Client: The target is the Nitrosopumilus output domain-containing protein from Nitrosotenuis: MDTENNAKRALLAFAVESTLLRMGKPVYEKVTSKLEKDYNCYIPDCQENPEFLKRVLQDIFGDAYDDIINEIRTELGEFISQKYFDDFIKTLAR

The starting binder is this nanobody: QVQLVESGGGLVQAGGSLRLSCAASRYDSNIRPMAWFRRAPGKEREFVAAIYLKIGMAYYADSVKGRFTISRDHAKNTVSLQMNSLRPEDTAVYYCAISSSLGYVLTVSTINYWGQGTRVTVSA

A model of the two together, with the target as the first chain:
Amino acid sequence: MDTENNAKRALLAFAVESTLLRMGKPVYEKVTSKLEKDYNCYIPDCQENPEFLKRVLQDIFGDAYDDIINEIRTELGEFISQKYFDDFIKTLAR
Amino acid sequence: QVQLVESGGGLVQAGGSLRLSCAASRYDSNIRPMAWFRRAPGKEREFVAAIYLKIGMAYYADSVKGRFTISRDHAKNTVSLQMNSLRPEDTAVYYCAISSSLGYVLTVSTINYWGQGTRVTVSA
């Protein structure tokens, strides 16, 4: 795994975590706890298994799911122009 | 555009309880928080409590924790503030508010819409 892929993975995880933490530690912990309980994984793993994050966010946010995805996209900012990040967001929005 | 209608204010003796209600019309965001602020005589508006309606997650000012409970009502876009163990220092006009931002740290500057307020008076 090269240094650039590690940096992109870290930035993606940061965007997801930052979005959730803006809503408070209880919201962040609700997401991370459910990821760990249901899928034994963590937010930095979401590149490899974006479906797990999608299912957890859908379960917690229900019909507000699209709003959360849009907030994550906003947190990525200009990085959304890169295929790596665009593909991740599209997978979540699918 | 958005209208906020508060109700439930009144006069109550110390140690008593009141339940405030706020309904928002034309509110179409599921993720931005609704909140209660209050203004005591001679003071500035201060944060009381906030809730993310869709997920039911609530946050409180330290001065009201354990005594006040913000909750969503079964009615769409409606929140309540249950105020227990009221004290004379809780006397204020209570305002319903909708935030302009995602964050849970709310100040007067983060508020997009205000209600007209409902007066709560707690007598000694």
């Amino acid at each position: 795994m090269d240094t650039e892929n590690n940096a992109k993975r870290a930035l993606l995880a940061f965007a997801v975590e930052s979005t959730l933490l803006r809503m408070g530690k209880p919201v962040y912990e609700k997401v991370t706890s459910k990821l760990e309980k249901d899928y034994n994984c963590y937010i930095p793993d979401c590149q490899e298994n974006p479906e797990f994050l999608k299912r957890v966010l859908q379960d917690i946010f229900g019909d507000a799911y699209d709003d959360i995805i849009n907030e994550i996209r906003t947190e990525l900012g200009e990085f959304i122009s890169q295929k790596y990040f665009d593909d991740f967001i599209k997978t979540l929005a699918r | 555009q958005v209208q906020l209608v508060e109700s439930g204010g009144g006069l109550v003796q110390a140690g008593g309880s009141l339940r405030l209600s706020c309904a928002a019309s034309r509110y179409d965001s599921n993720i931005r928080p609704m909140a209660w602020f209050r203004r005591a005589p001679g003071k500035e508006r201060e944060f009381v409590a906030a809730i993310y309606l869709k997920i039911g997650m609530a946050y409180y000012a330290d001065s009201v924790k354990g005594r006040f409970t913000i909750s969503r009502d079964h009615a769409k876009n409606t929140v309540s503030l249950q105020m227990n163990s009221l004290r004379p220092e809780d006397t204020a006009v209570y305002y319903c508010a909708i935030s302009s931002s995602l964050g849970y740290v709310l100040t007067v500057s983060t508020i997009n819409y205000w209600g007209q307020g409902t007066r709560v008076t707690v007598s000694a």

All the structures and outcomes we discuss are computed predictions, untested by experiment.

In what direction, if any, would arginine in place of binder Tyr52, numbering sequentially along the chain, move binding?

Consultant: Sharply downward, by prediction. Tyr52, in the CDR2 loop, rests against the target's Met23, and with arginine no reliable bound structure emerges. A charged group is probably a poor partner for that nonpolar side chain. The starting design remains the parent sequence, on which the next step builds.

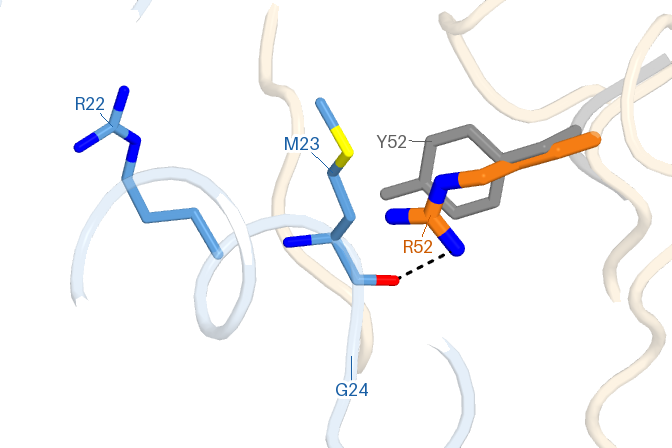
Arginine (orange) in place of binder Tyr52 (gray), with target Arg22, Met23 and Gly24 in blue. Only one of the repeated predictions is pictured each time, with dashes for its possible hydrogen bonds; the text follows the consensus of the predictions, so the two can differ.

Client: Does phenylalanine in place of Lys54 leave binding unchanged?

Consultant: No, predicted binding goes up. In CDR2, Lys54 forms a salt bridge with target Asp63 and touches Ala64. Phenylalanine gives up the bridge but reaches Met23 and Phe61 as well as Ala64, suggesting that covering this hydrophobic patch is worth more than the charge pair. Elsewhere, binder Ser29 gains a hydrogen bond to target Asp67, binder Ile55 trades target Phe61 for Lys30, and binder Tyr59 loses its packing against target Gly24 and Pro26. This becomes the parent sequence.

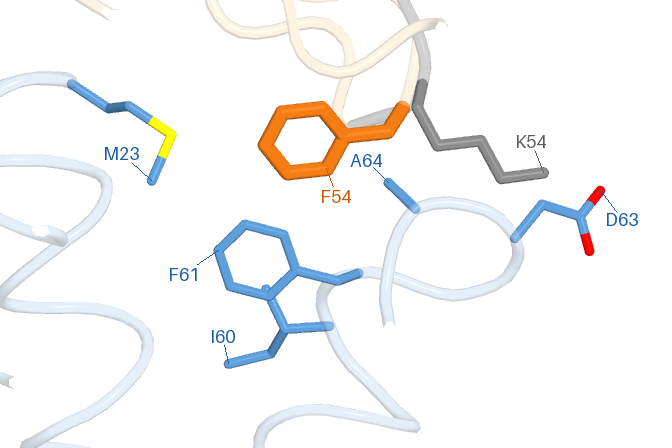
Phenylalanine in place of binder Lys54, with target Met23, Ile60, Phe61, Asp63 and Ala64.

Client: Should I expect phenylalanine in place of Ser29 to boost binding?

Consultant: No, expect a steep decline. Phenylalanine cannot make the hydrogen bond that this CDR1 serine offers target Asp67, and the variant has no dependable placement. The lost bond, the added bulk or both may be responsible.

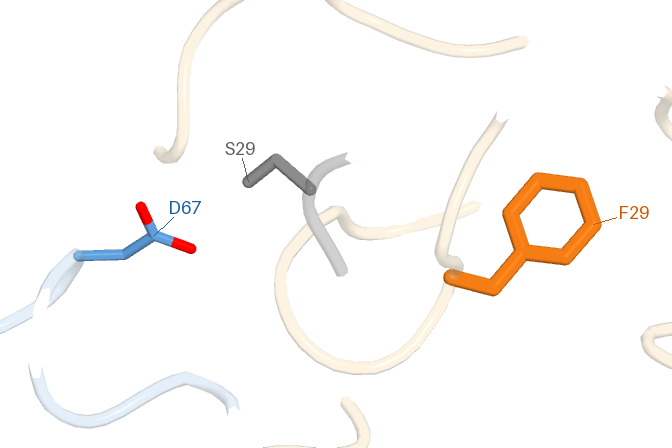
Phenylalanine in place of binder Ser29, overlaid on the parent's pose, with target Asp67.

Client: Does phenylalanine in place of Ile31 weaken the interaction between the binder and the target?

Consultant: Yes, it greatly weakens the predicted interaction. Ile31, in CDR1, nestles against target Phe61, Asp67 and Ile68. Phenylalanine is also hydrophobic, yet yields no convincing complex, so its larger, rigid ring may not fit the space.

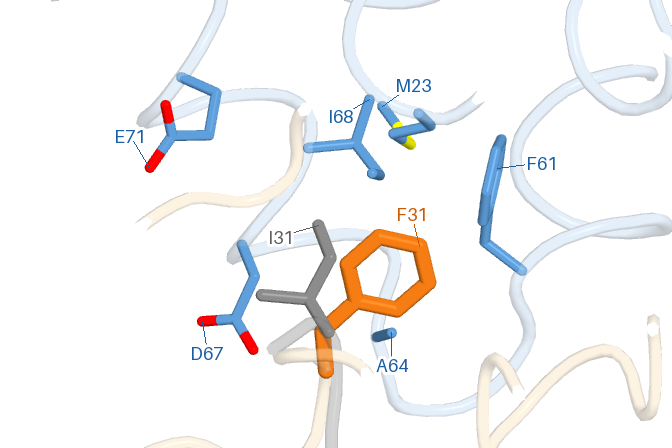
Phenylalanine in place of binder Ile31, with target Met23, Phe61, Asp67 and Ile68.

Client: Does asparagine in place of Ile31 compromise recognition of the target?

Consultant: Yes, modelled recognition is badly compromised. Asparagine is close to isoleucine in size, but the binder's position becomes uncertain. Its polar amide presumably makes a poor replacement for hydrocarbon against target Phe61 and Ile68.

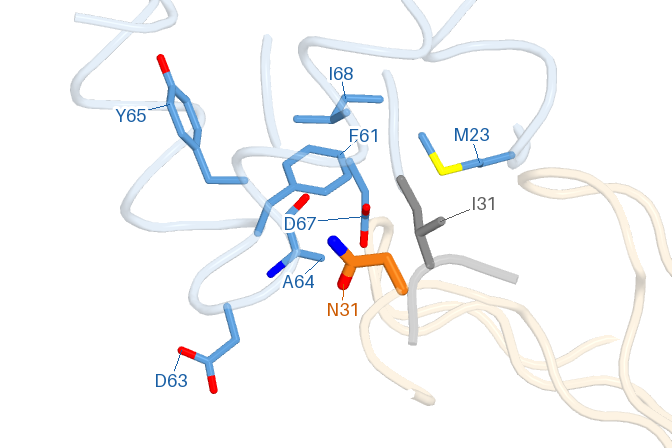
Asparagine in place of binder Ile31, overlaid on the parent's pose, with target Phe61, Ala64, Asp67 and Ile68.

Client: In what direction would serine in place of Tyr104 move binding?

Consultant: Far downward, the predictions say. This CDR3 tyrosine lies against target Met23 and Gly24. Serine keeps a hydroxyl but is probably too short to cover that surface, and no clear binding mode remains.

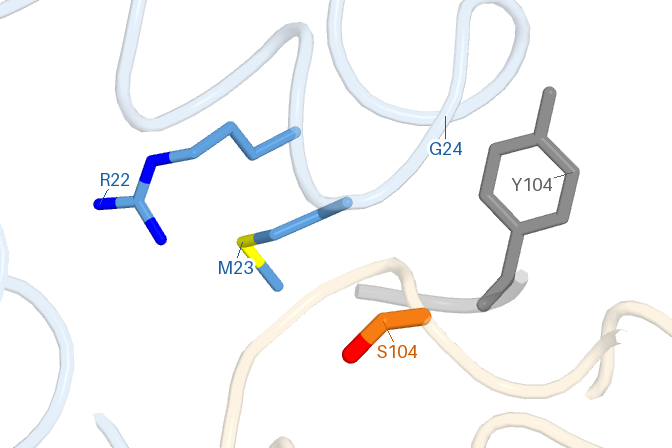
Serine in place of binder Tyr104, with target Arg22, Met23 and Gly24.

Client: Does methionine in place of Tyr104 leave binding unchanged?

Consultant: No, computed binding drops a long way. There is no trustworthy complex to inspect, but a flexible nonpolar chain apparently cannot stand in for the flat ring against target Met23 and Gly24.

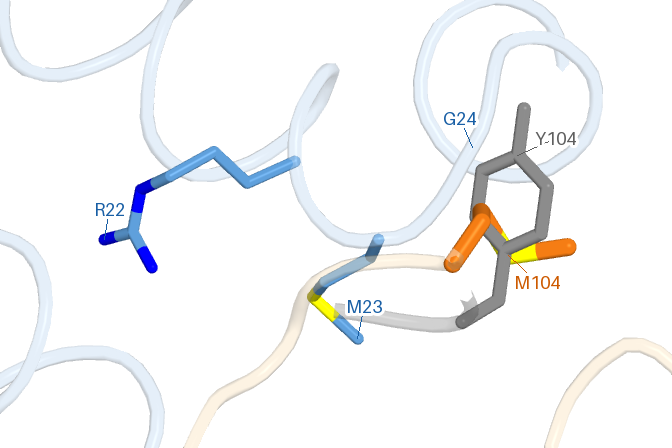
Methionine in place of binder Tyr104, with target Arg22, Met23 and Gly24.

Client: Should I expect phenylalanine in place of Tyr52 to boost binding?

Consultant: No, expect a large decline. Only the hydroxyl is removed, yet the binder can no longer be placed with confidence. Tyrosine's contact with target Met23 doesn't explain this, since phenylalanine keeps the ring.

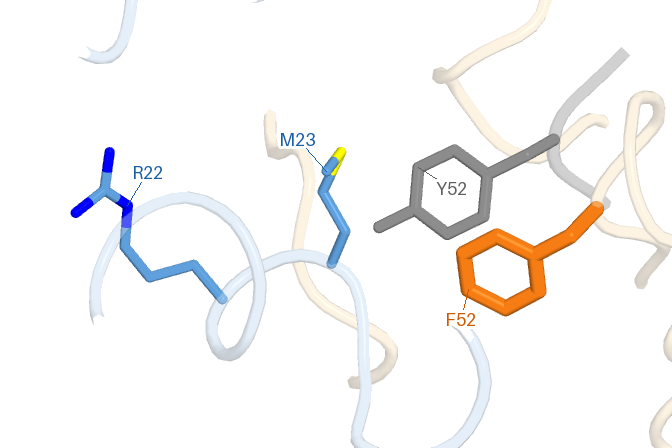
Phenylalanine in place of binder Tyr52, with target Arg22 and Met23.

Client: Does glutamate in place of Tyr104 weaken the interaction?

Consultant: Yes, the modelled interaction is much weaker. Although target Arg22 is nearby, the negative charge brings no credible bound arrangement. Like serine and methionine, glutamate lacks the aromatic ring, which may be what target Met23 and Gly24 require.

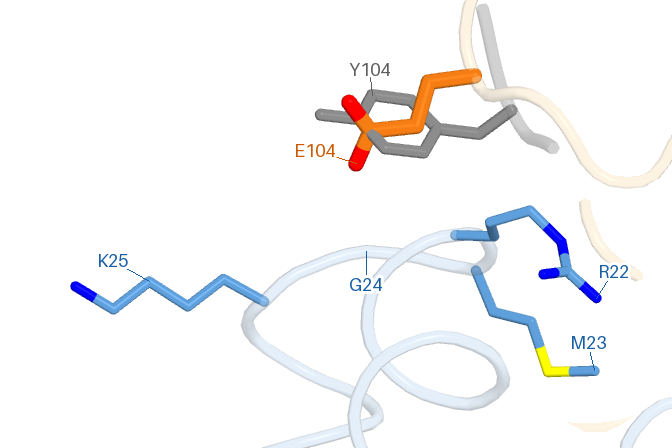
Glutamate in place of binder Tyr104, with target Arg22, Met23, Gly24 and Lys25.

Client: Does aspartate in place of Ile55 compromise recognition?

Consultant: Yes, predicted recognition suffers severely. Ile55, in CDR2, leans on target Lys30. Aspartate could in principle pair with that lysine, but no well-defined complex appears. The position may need nonpolar contact, which lysine's long carbon stem can supply.

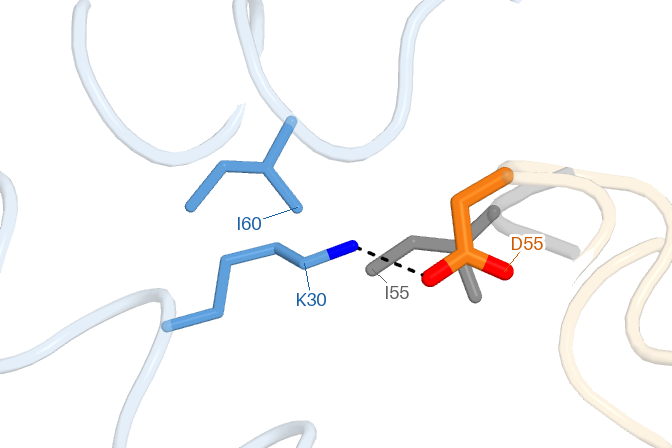
Aspartate in place of binder Ile55, with target Lys30 and Ile60.

Client: Which way, if any, would histidine in place of Leu102 move binding?

Consultant: Steeply downward in the predictions. Leu102, in CDR3, sits among target Arg22, Met23 and Glu71, and histidine leaves the docking unresolved. Despite those charged neighbours, a polar ring seems to suit the site less than a branched hydrocarbon.

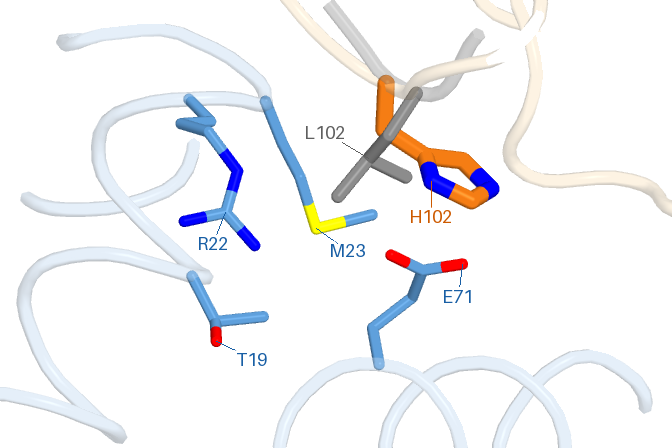
Histidine in place of binder Leu102, with target Thr19, Arg22, Met23 and Glu71.

Client: Does phenylalanine in place of Leu102 leave binding unchanged?

Consultant: No, expected binding falls heavily. This ring is nonpolar, yet it too finds no reliable fit against target Arg22, Met23 and Glu71. Taken with histidine, that suggests leucine's shape matters beyond its hydrophobicity.

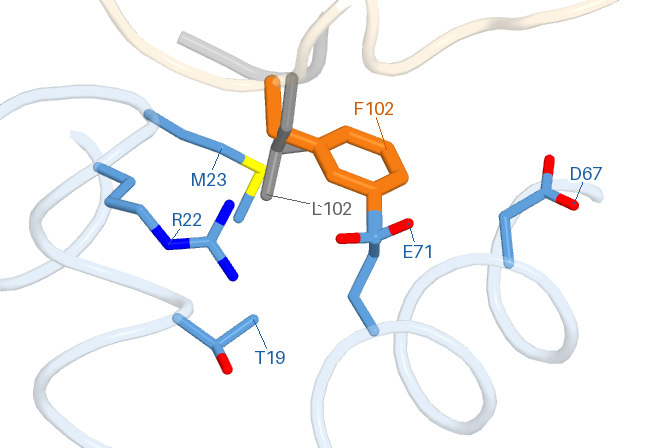
Phenylalanine in place of binder Leu102, with target Thr19, Arg22, Met23 and Glu71.

Client: Should I expect tryptophan in place of Gly103 to boost binding?

Consultant: No, expect a decline. This CDR3 glycine only grazes target Arg22, whereas tryptophan lies against it. Binder Ile55 also picks up target Val27 and Phe61, and binder Tyr59 regains target Gly24. However, binder Ser29 loses its hydrogen bond to target Asp67, and binder Phe54 loses target Met23 and Phe61. The bulky ring may shift the binder at the expense of more valuable contacts.

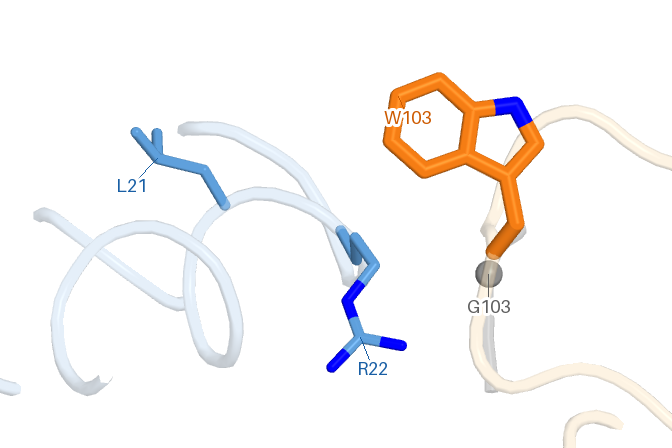
Tryptophan in place of binder Gly103, with target Leu21 and Arg22.

Client: Does tryptophan in place of Asn30 weaken the interaction?

Consultant: Yes, the computed interaction weakens drastically. Asn30, in CDR1, merely brushes target Ala64 and Asp67, and with tryptophan the complex is no longer well defined. Light contact need not mean there is room for a large ring.

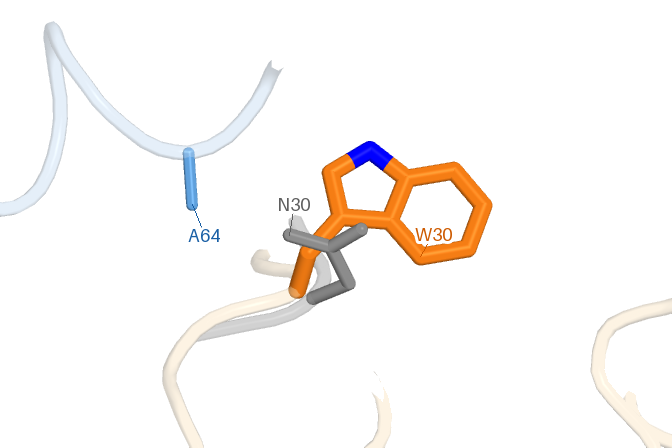
Tryptophan in place of binder Asn30, with target Ala64.

Client: Does serine in place of Asn30 compromise recognition?

Consultant: Yes, predicted recognition is compromised, though less than with tryptophan. The placement is again uncertain, and asparagine's faint contacts with target Ala64 and Asp67 don't explain why. Since both small and large replacements lose ground, asparagine may help shape its own loop.

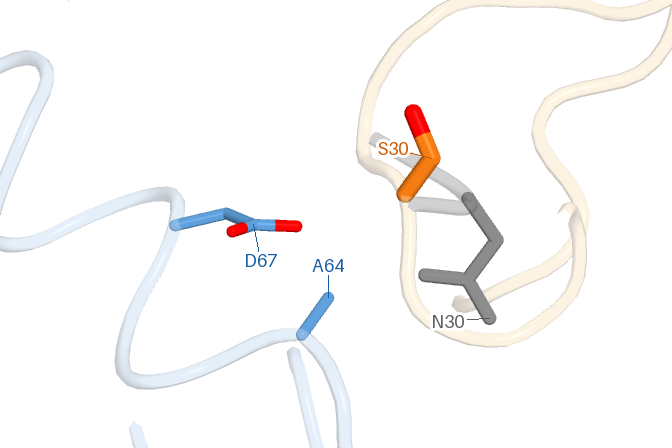
Serine in place of binder Asn30, with target Ala64 and Asp67.

Client: In what direction would tryptophan in place of Phe54 move binding?

Consultant: Downward, by a wide predicted margin. Phe54 fits against target Met23, Phe61 and Ala64, while tryptophan gives no dependable complex. The patch seems to accommodate a single ring better than a fused pair.

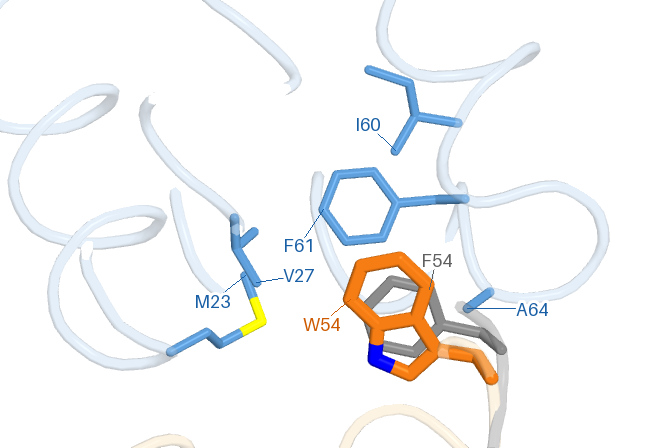
Tryptophan in place of binder Phe54, with target Met23, Val27, Ile60, Phe61 and Ala64.

Client: Does asparagine in place of Gly103 leave binding unchanged?

Consultant: No, modelled binding goes up. Asparagine settles against target Arg22, which glycine scarcely reaches, without the losses elsewhere that accompany tryptophan. A modest polar side chain appears able to engage the arginine while sparing the rest of the interface. Asn103 joins Phe54 in the parent sequence.

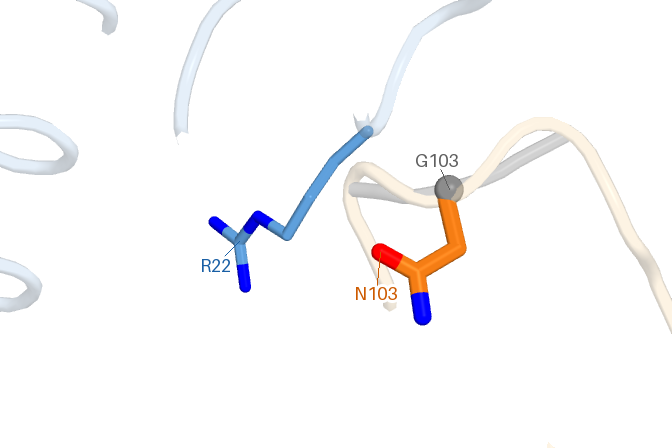
Asparagine in place of binder Gly103, with target Arg22.

Client: Should I expect glutamine in place of Ile31 to boost binding?

Consultant: No, expect a major decline. In this parent sequence, Ile31 contacts target Ala64, Asp67 and Ile68, and glutamine leaves no convincing bound structure. Together with the phenylalanine and asparagine steps at this position, that points to a need for a compact aliphatic side chain.

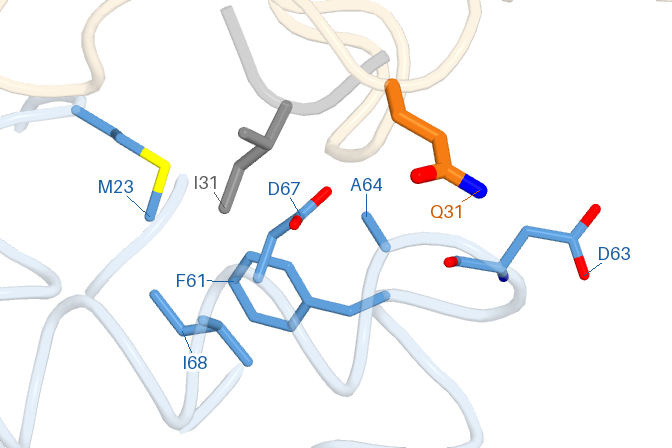
Glutamine in place of binder Ile31, overlaid on the parent's pose, with target Phe61, Ala64, Asp67 and Ile68.

Client: Does isoleucine in place of Met57 weaken the interaction?

Consultant: No, the predicted interaction tightens. At this CDR2 position, both side chains touch target Pro26 and Val27, so the contacts alone don't explain the gain. The branched isoleucine may have less flexibility to lose on binding. This substitution is carried forward.

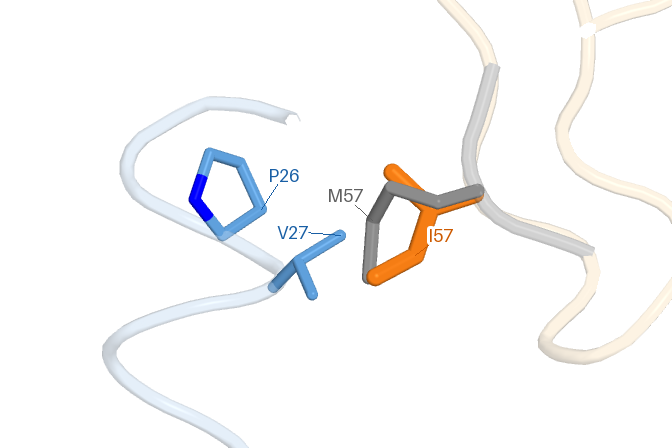
Isoleucine in place of binder Met57, with target Pro26 and Val27.

Client: Which design ranks best overall?

Consultant: The one with phenylalanine in place of Lys54, isoleucine in place of Met57 and asparagine in place of Gly103. It is predicted to bind far better than the start, with a confidently modelled interface.

Its sequence is: QVQLVESGGGLVQAGGSLRLSCAASRYDSNIRPMAWFRRAPGKEREFVAAIYLFIGIAYYADSVKGRFTISRDHAKNTVSLQMNSLRPEDTAVYYCAISSSLNYVLTVSTINYWGQGTRVTVSA

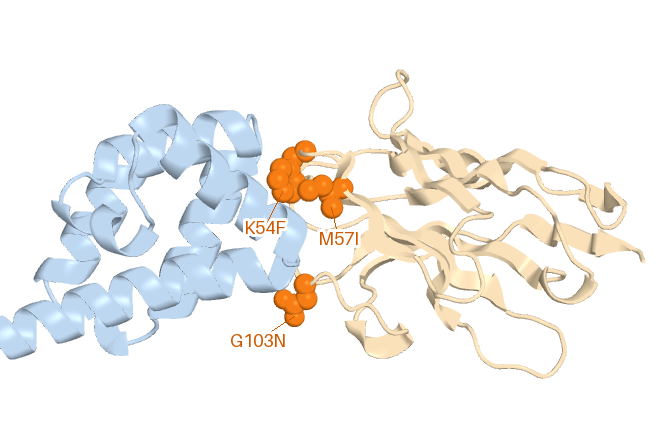
The whole final complex, with the target pale blue, the binder pale orange and the changed side chains Phe54, Ile57 and Asn103 as orange spheres.

Client: What does this target want from a binder?

Consultant: The predictions favor closely fitted hydrophobic cover over a mostly helical surface centred on target Met23. In the best design, binder Ile31, Tyr52, Phe54, Leu102 and Tyr104 all gather around that methionine. Phe54 extends the cover to target Ile60, Phe61 and Ala64, and Ile31 to target Phe61, Asp67 and Ile68. Alongside them, binder Ile55 meets target Lys30, and binder Ile57 meets target Pro26 and Val27. The favored side chains are thus branched and aliphatic at binder positions 31, 55, 57 and 102, phenylalanine at 54, and tyrosine at 52 and 104.

Hydrogen bonds complete that modelled interface. Binder Ser29 bonds to target Asp67, binder Asn103 to target Arg22, and binder Tyr59 to the backbone of target Met23, while binder Tyr104 pairs backbone to backbone with target Arg22. Modest polar residues are favored at binder positions 29 and 103, as is keeping Asn30.

The predictions argue against putting polar or charged groups at the binder's hydrophobic contacts, swapping Ile31 or Leu102 for rings, enlarging Phe54, or adding bulky aromatics at 29, 30 or 103. They also favor leaving Tyr52 and Tyr104 intact, down to the hydroxyl of Tyr52.